# Design review: a minibinder for a Roadblock/LAMTOR2 domain protein

Target, a Roadblock/LAMTOR2 domain-containing protein from Verrucomicrobiota (possibly a single domain of it): MRTPLQVALDTDEKLDAKGVVALVNKIPGVKACSILFGDGLSLAGGLPAELDTDGICAMAPSLIQRVENHLVDTKLGLLRGMTLSCMKGAITFYMHENLCLAALHGDLDLPGETRDKLSRVVHELSRKYSHPV

Starting design, a 68-residue minibinder: MTREERIDAEAERLARERIVQLRRHLRRVGAPPELDPDDPAVLDQLRRNGRHWLRNGVDVEAILRALA

Folding the sequences together gives this model.
């Protein structure tokens, strides 16, 4: 029987974070992905080296937290994702508890089905890294 | 000591504090060995993250508290 993470990624493989990155990288539209702790430390995968040097992953938690602080009274609920759309590409962050999935993609938004899948992936993967055994 | 030297020194201190916290966290959650807090590359990443935080006035204590 497949786990929820295996269902989300349509696989029978037992998945660690590296396995998740490998499958996410195969999704059409995804150019690269990284799984990060809430301080921007990479658990698996990676974005192109120039983006790491520019610190976008290191700064993402602070940006996300500032946005969440301004959303608290809007009744939209918790921020689950944030897309930075640029002239030559986009990066989307999906957050759950202690984990963040960062996906680099082209200038077009990811399809809703893919966005739901990535949101589920980070949700299910975070269960391994956010709760005591 | 120059501003950059102060930033580097504080980033080193924060990185080493985060390593202790990370080791405790990974032990607490029973995480797989995908990340080794003793790998020098991990400490180097934390130094880089700390420098970005300090240069940009990020509330470092809020980040570390959220991860505790």
């Amino acid at each position: 029987m497949r786990t929820p993470l295996q269902v989300a990624l349509d696989t029978d493989e037992k998945l660690d974070a590296k396995g998740v990155v490998a499958l996410v990288n195969k999704i059409p539209g995804v150019k690269a992905c990284s799984i990060l702790f809430g301080d921007g430390l990479s658990l698996a995968g990676g974005l192109p080296a120039e983006l790491d040097t520019d610190g976008i992953c290191a700064m993402a938690p602070s940006l996300i937290q500032r946005v969440e602080n301004h959303l608290v009274d809007t009744k939209l609920g918790l921020l689950r994702g944030m897309t930075l759309s640029c002239m030559k590409g986009a990066i989307t962050f999906y957050m759950h508890e202690n984990l963040c999935l960062a996906a680099l993609h082209g200038d077009l938004d990811l399809p809703g089905e893919t966005r739901d899948k990535l949101s589920r992936v980070v949700h299910e993967l975070s269960r391994k890294y956010s709760h005591p055994v | 000591m120059t501003r950059e030297e102060r930033i580097d020194a504080e980033a080193e201190r924060l990185a080493r504090e985060r390593i202790v916290q990370l080791r405790r966290h990974l032990r607490r959650v029973g995480a797989p060995p995908e990340l080794d807090p003793d790998d020098p590359a991990v400490l180097d990443q934390l130094r880089r993250n700390g420098r970005h935080w300090l240069r940009n006035g990020v509330d470092v204590e809020a980040i570390l508290r959220a991860l505790a």

## The site

The binder's three helices meet a surface built around the target's F37 to L43 segment. On one side lie target G55, A58, M59 and S62, in a helix. On the other are target D16, A17 and the C-terminal stretch from Y129 to V133.

In the starting design, binder helix 1 forms a salt bridge from R18 to target D39, rests L22 on target F37, and ends beside target Y129, as does the loop that follows. Helix 2 covers target L41 and reaches target A58 and M59, while helix 3 lies over target G38 and D39.

All structures and binding outcomes here are computed predictions, not measurements. Each trial makes one or two swaps in the template, meaning the best design so far.

## The faces of helices 1 and 2

Trial 1. When Q45E+L46Q is introduced into the starting template, predicted binding is greatly weakened. Both original residues sit in helix 2 against target L41, and the variant cannot be placed on the target with confidence. Adding a charge and removing a leucine plausibly spoils the cover over that nonpolar side chain, though the two effects cannot be separated.

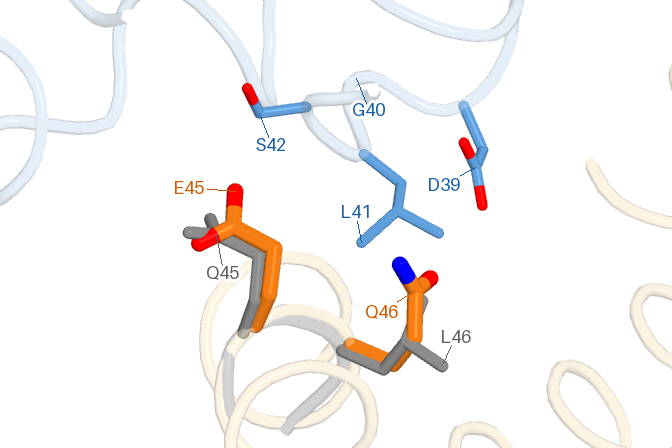
Q45E+L46Q near target D39, G40, L41 and S42, with the variant laid onto the earlier pose, old side chains in gray, new ones in orange and target residues in blue. The close-ups each come from a single predicted structure, whose polar contacts are dashed; only those that persist from model to model count as bonds in the text.

Trial 2. For W53D, the model expects binding to fall. The helix 2 tryptophan lies against target D39 and hydrogen-bonds to the backbone of target A58. With aspartate, no reliable binding position emerges. It is much shorter and would bring negative charge toward D39, either of which could account for the loss.

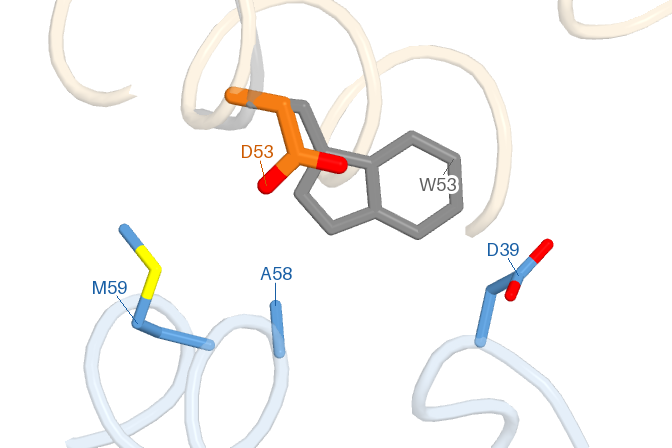
W53D beside target D39, A58 and M59.

Trial 3. The prediction for E17R is essentially no change. Neither glutamate nor arginine at this helix 1 position keeps a consistent contact with the target, which probably explains why a charge reversal matters so little. The template keeps E17.

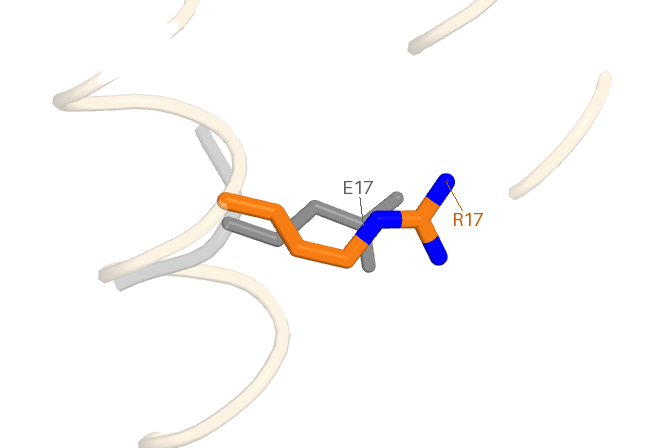
E17R, with no target residue close enough to draw.

Trial 4. With R28K+V42L in the template, modelled binding weakens. R28, late in helix 1, leans on target P132 and makes a backbone-to-backbone hydrogen bond with target V133, while V42 in helix 2 touches target L41. Both swaps preserve the chemical class, yet the variant's pose is uncertain. Side-chain shape may matter at either position.

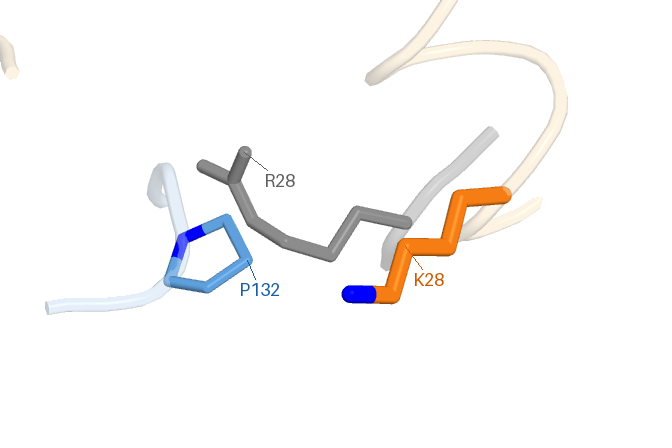
The R28K swap next to target P132.

## The first loop and its flanking helices

Trial 5. E34F is expected to lower binding. The loop glutamate sits near target D16, a like charge, but it also hydrogen-bonds to target Y129 and to the backbone of target A17 and K18. Phenylalanine gives up those bonds and settles against target L43 and Y129. The polar network appears to be worth more than the new nonpolar contact and the relief from repulsion.

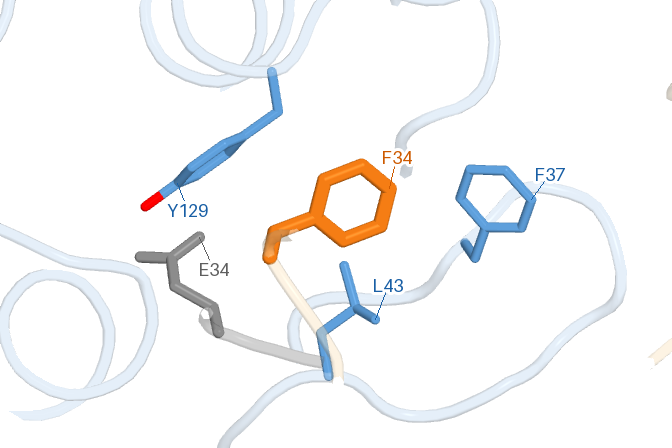
E34F with target F37, L43 and Y129, the old binder laid onto the new pose.

Trial 6. The computed result for V29Y is a loss. Valine at the end of helix 1 fits against target Y129 and H131, whereas tyrosine only grazes the stretch from Y129 to P132. Binder H25 picks up target F37, but binder E34 slips off target D16. The ring seems to shift this end of the binder without finding a seat of its own.

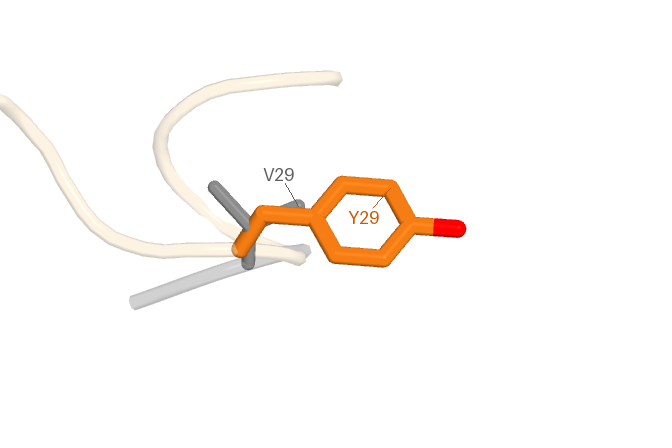
V29Y, with the old binder laid onto the new pose and no target residue near enough to draw.

Trial 7. Introducing L46K sharply weakens predicted binding. The leucine's contact with target L41 gives way to a complex with no dependable pose. This swap stands alone, so it shows that position 46 is sensitive by itself. A charged lysine is probably a poor partner for the target's leucine, even with acidic D39 nearby.

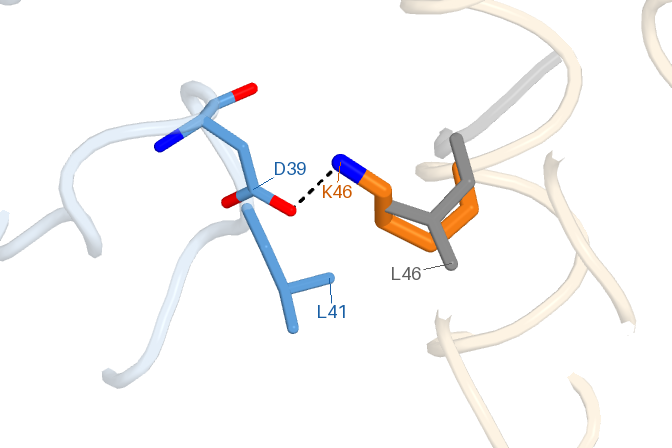
L46K near target D39 and L41.

Trial 8. For V29I, the model expects a drop in binding. Isoleucine keeps valine's contacts with target Y129 and H131 and adds target P132, so the contacts do not explain the result. Touching more of the target is not necessarily an advantage. The starting design remains the template.

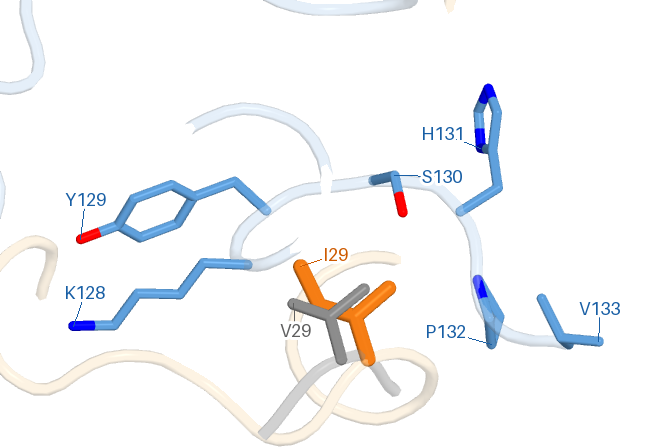
V29I against the target stretch from K128 to V133.

## Position 53 and the turn out of helix 1

Trial 9. The prediction for W53M is a large gain. Methionine stays against target D39, gives up tryptophan's hydrogen bond to the backbone of target A58, and reaches target M59. Binder N49 gains a hydrogen bond to the backbone of target G40, and the backbone of binder A66 gains one to target N98. Meanwhile binder H52 leaves target A58 and binder L67 leaves target G38.

A flexible, uncharged side chain may let helices 2 and 3 settle better than the rigid indole does. Shrinking the residue is evidently not enough, given the aspartate result. W53M is carried into the template.

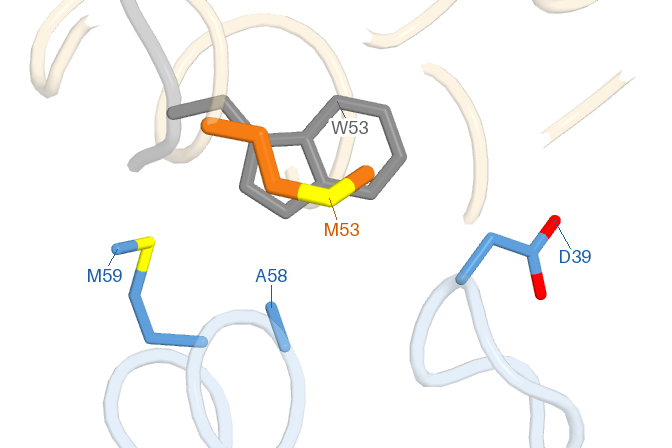
W53M among target D39, A58 and M59.

Trial 10. When D8A+P32E is added to the template, predicted binding improves. Position 8 in helix 1 has no lasting target contact before or after. In the loop, P32 touches target L43, while its replacement holds no steady contact. Nearby, the backbone bond from binder R28 to target V133 and the contact of binder A31 with target Y129, both seen in the starting design, return.

The benefit looks indirect: alanine may favor the helix, or removing proline may let the loop relax. Neither swap is tested alone, and both join W53M in the template.

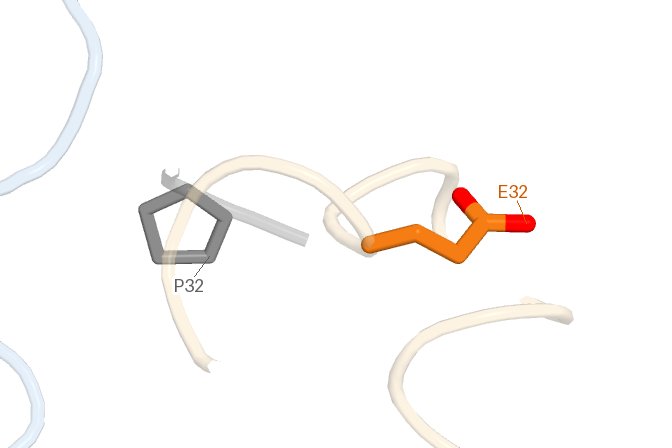
The P32E swap, with the old binder laid onto the new pose and no target residue within drawing distance.

Trial 11. For V29S+E34L, the model expects binding to fall steeply. Serine loses valine's hold on target Y129. Leucine at 34 lies against target L43 and Y129, as phenylalanine does, without the glutamate's hydrogen bonds. Binder L35 and N49 gain contacts with target L41 and G40, but helix 1 loosens: L22 leaves target F37, H25 loses its bond to the target Y129 backbone, and R28 leaves target P132. The swaps may together undermine the grip around Y129.

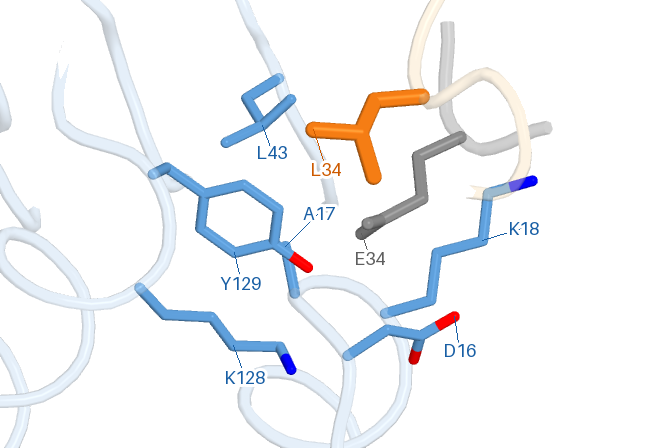
The E34L swap amid target D16, A17, K18, L43, K128 and Y129.

Trial 12. V29K comes out as a predicted loss. Lysine merely brushes target K128 and Y129, and it brings positive charge toward the former. Binder L22, H25 and R28 lose their respective links to target F37, Y129 and V133, and new contacts from binder L35 and V58 do not compensate. Taken with tyrosine and isoleucine, this suggests a space suited to valine's compact shape.

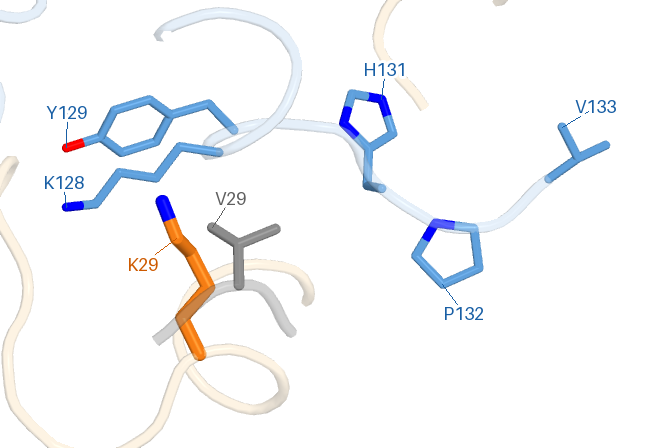
V29K near target K128, Y129, H131, P132 and V133.

## Helix 3 and the surroundings of target D39

Trial 13. With A66R in the template, modelled binding is essentially unchanged. This helix 3 residue bonds to target N98 through its backbone, which arginine does just as alanine does. That probably explains the tolerance. Added contacts from binder V58 to target S62 and from binder L67 to target G38 bring no clear benefit, and A66 stays.

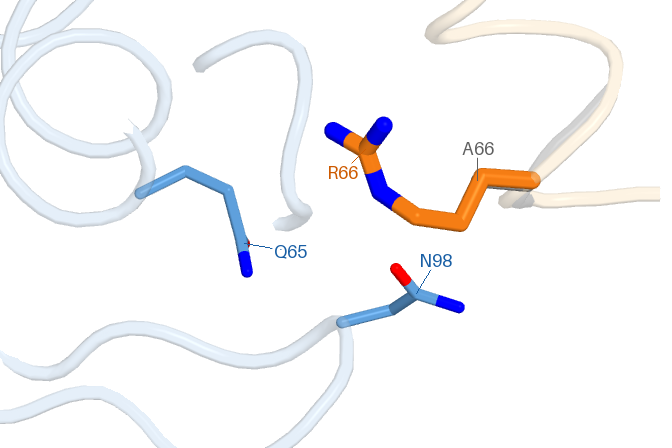
A66R beside target Q65 and N98.

Trial 14. R18K+A31G is expected to lower binding substantially. Lysine preserves the helix 1 salt bridge to target D39, but glycine loses the loop alanine's contact with target Y129. Binder E34 also stops resting on Y129, binder L22 leaves target L41, and the bond from binder R28 to target V133 disappears, although a few contacts form elsewhere. A looser loop is a plausible cause, but lysine may contribute even with the bridge intact.

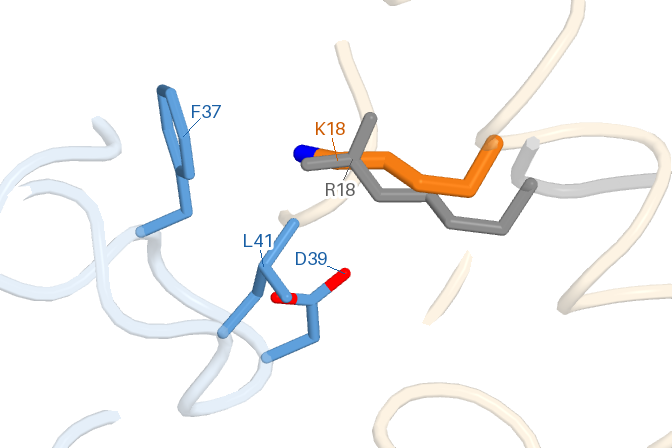
The R18K swap with target F37, D39 and L41.

Trial 15. The computed result for A66L+L67F is a large loss. Leucine at 66 hardly reaches target N98, and the backbone hydrogen bond is gone. Phenylalanine at 67 keeps contact with target D39 and N98 and adds target F37. Binder E34 gains a salt bridge to target K128, but binder R48 loses one to target D54, and binder R28 lets go of target V133. Since position 66 accepts arginine, size there is an unlikely explanation by itself. The pair may displace helix 3.

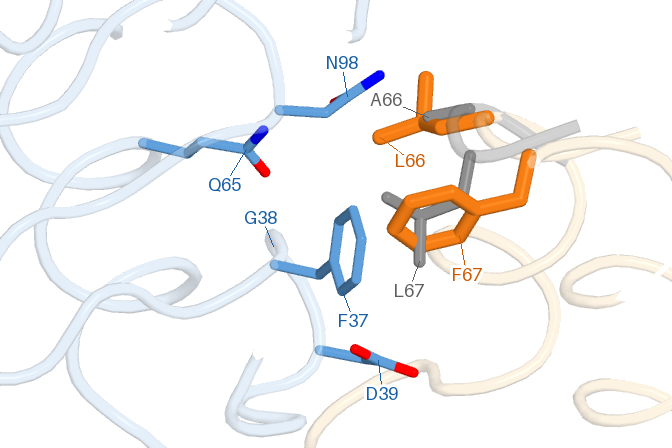
A66L+L67F near target F37, G38, D39, Q65 and N98.

## The surface around target L41 and L43

Trial 16. When L46E+N49S enters the template, predicted binding is greatly weakened. In helix 2, L46 covers target L41, while N49 hydrogen-bonds to the backbone of target D39 and G40 and touches target A58. The variant has no trustworthy pose. Glutamate would put charge on a nonpolar patch close to acidic D39, and serine may be too short for asparagine's bonds. Either could be responsible.

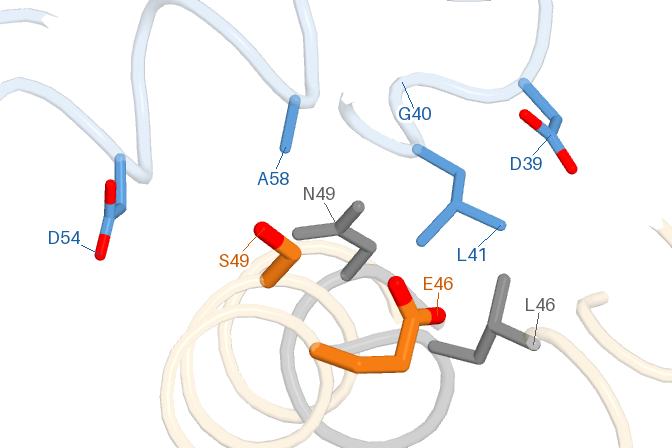
L46E+N49S around target D39, G40, L41, D54 and A58.

Trial 17. For L46A, the model expects a steep fall in binding. Alanine scarcely meets target L41, and binder H52 loses its hydrogen bond to the backbone of target G55, although binder Q45 gains a contact with target S42. Because alanine adds no charge, this suggests that position 46 needs leucine's bulk as well as its nonpolar character. That reading also fits the lysine, glutamine and glutamate variants.

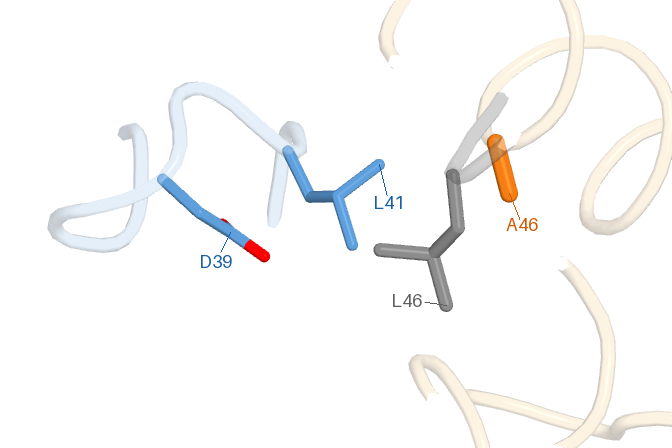
L46A beside target D39 and L41.

Trial 18. The prediction for R18K+E34Q is a large loss. Binder K18 again holds the salt bridge to target D39. Glutamine at 34 removes the like-charge pairing with target D16, but it loses the hydrogen bonds to target A17 and Y129 and only skims target K18 and L43. Binder L35 gains target L41, while binder R28 and I63 lose target V133 and D39. The carboxylate may be what holds this loop in place, though R18K, present in two poorly ranked pairs, could share the blame.

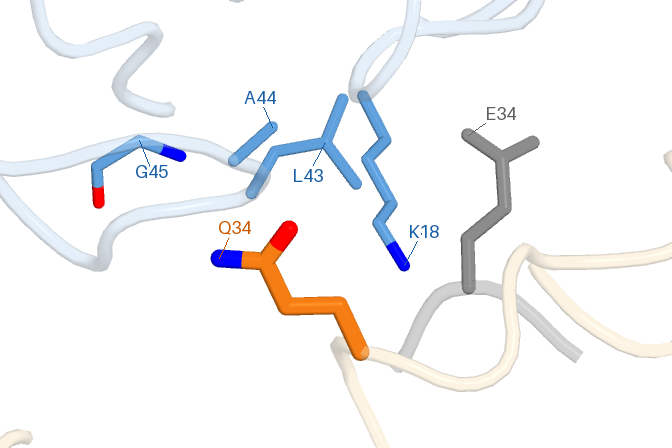
The E34Q swap near target K18, L43, A44 and G45, the old binder laid onto the new pose.

Trial 19. Introducing Q45F sharply weakens modelled binding. In the template, this helix 2 glutamine both rests on target L41 and hydrogen-bonds to the backbone of target S42. With phenylalanine, the binder's placement becomes uncertain. The ring cannot make that bond and may crowd the site, so lying next to a leucine does not by itself call for a more hydrophobic residue.

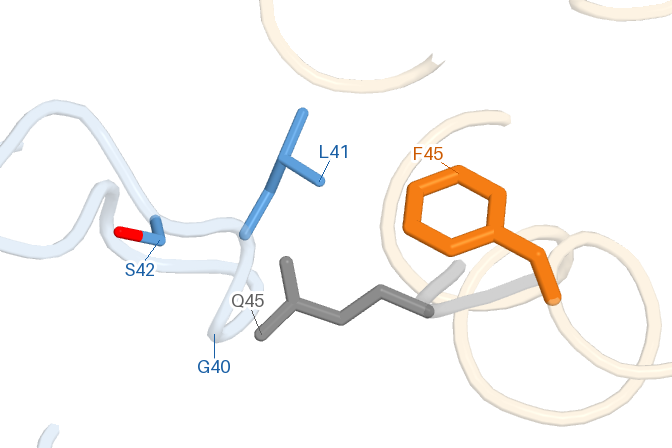
Q45F next to target G40, L41 and S42.

## The resulting design

The best design overall is the template from trial 10, carrying D8A+P32E+W53M. It is predicted to bind far better than the starting design, and its interface is modelled with confidence.

Final sequence: MTREERIAAEAERLARERIVQLRRHLRRVGAEPELDPDDPAVLDQLRRNGRHMLRNGVDVEAILRALA

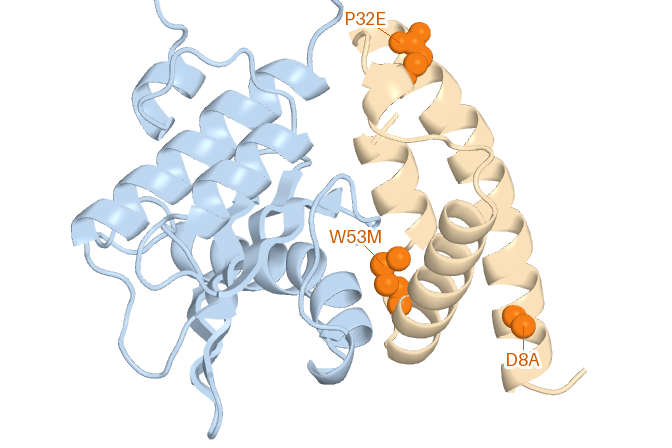
The whole final complex, with the target in pale blue, the binder in pale orange and the side chains that differ from the start as orange spheres.

## What this target wants

At the center, the predictions favor a full-sized nonpolar side chain over target L41, supplied by binder L46 with V42 and L22 alongside. Around it they favor polar residues that reach the target's backbone: binder Q45 to target S42, and binder N49 to target D39 and G40. At binder position 53, between target D39 and M59, flexible methionine does better than tryptophan or aspartate.

Around target Y129, the predictions favor compact V29 and the hydrogen-bonding E34 on the binder, despite the nearby target D16. Binder A31, R18 with its salt bridge to target D39, and L67 are reasonable to retain, though each is changed only in pairs. The same caution applies to N49 and V42, and to the benefit of A8 and E32. Binder positions 17 and 66 each accept arginine without a predicted gain.

The changes to avoid, on these predictions, are charge or lost bulk at binder position 46, acid at 53, a ring at 45, anything larger than valine at 29, and trading the hydrogen bonds of E34 for nonpolar contact.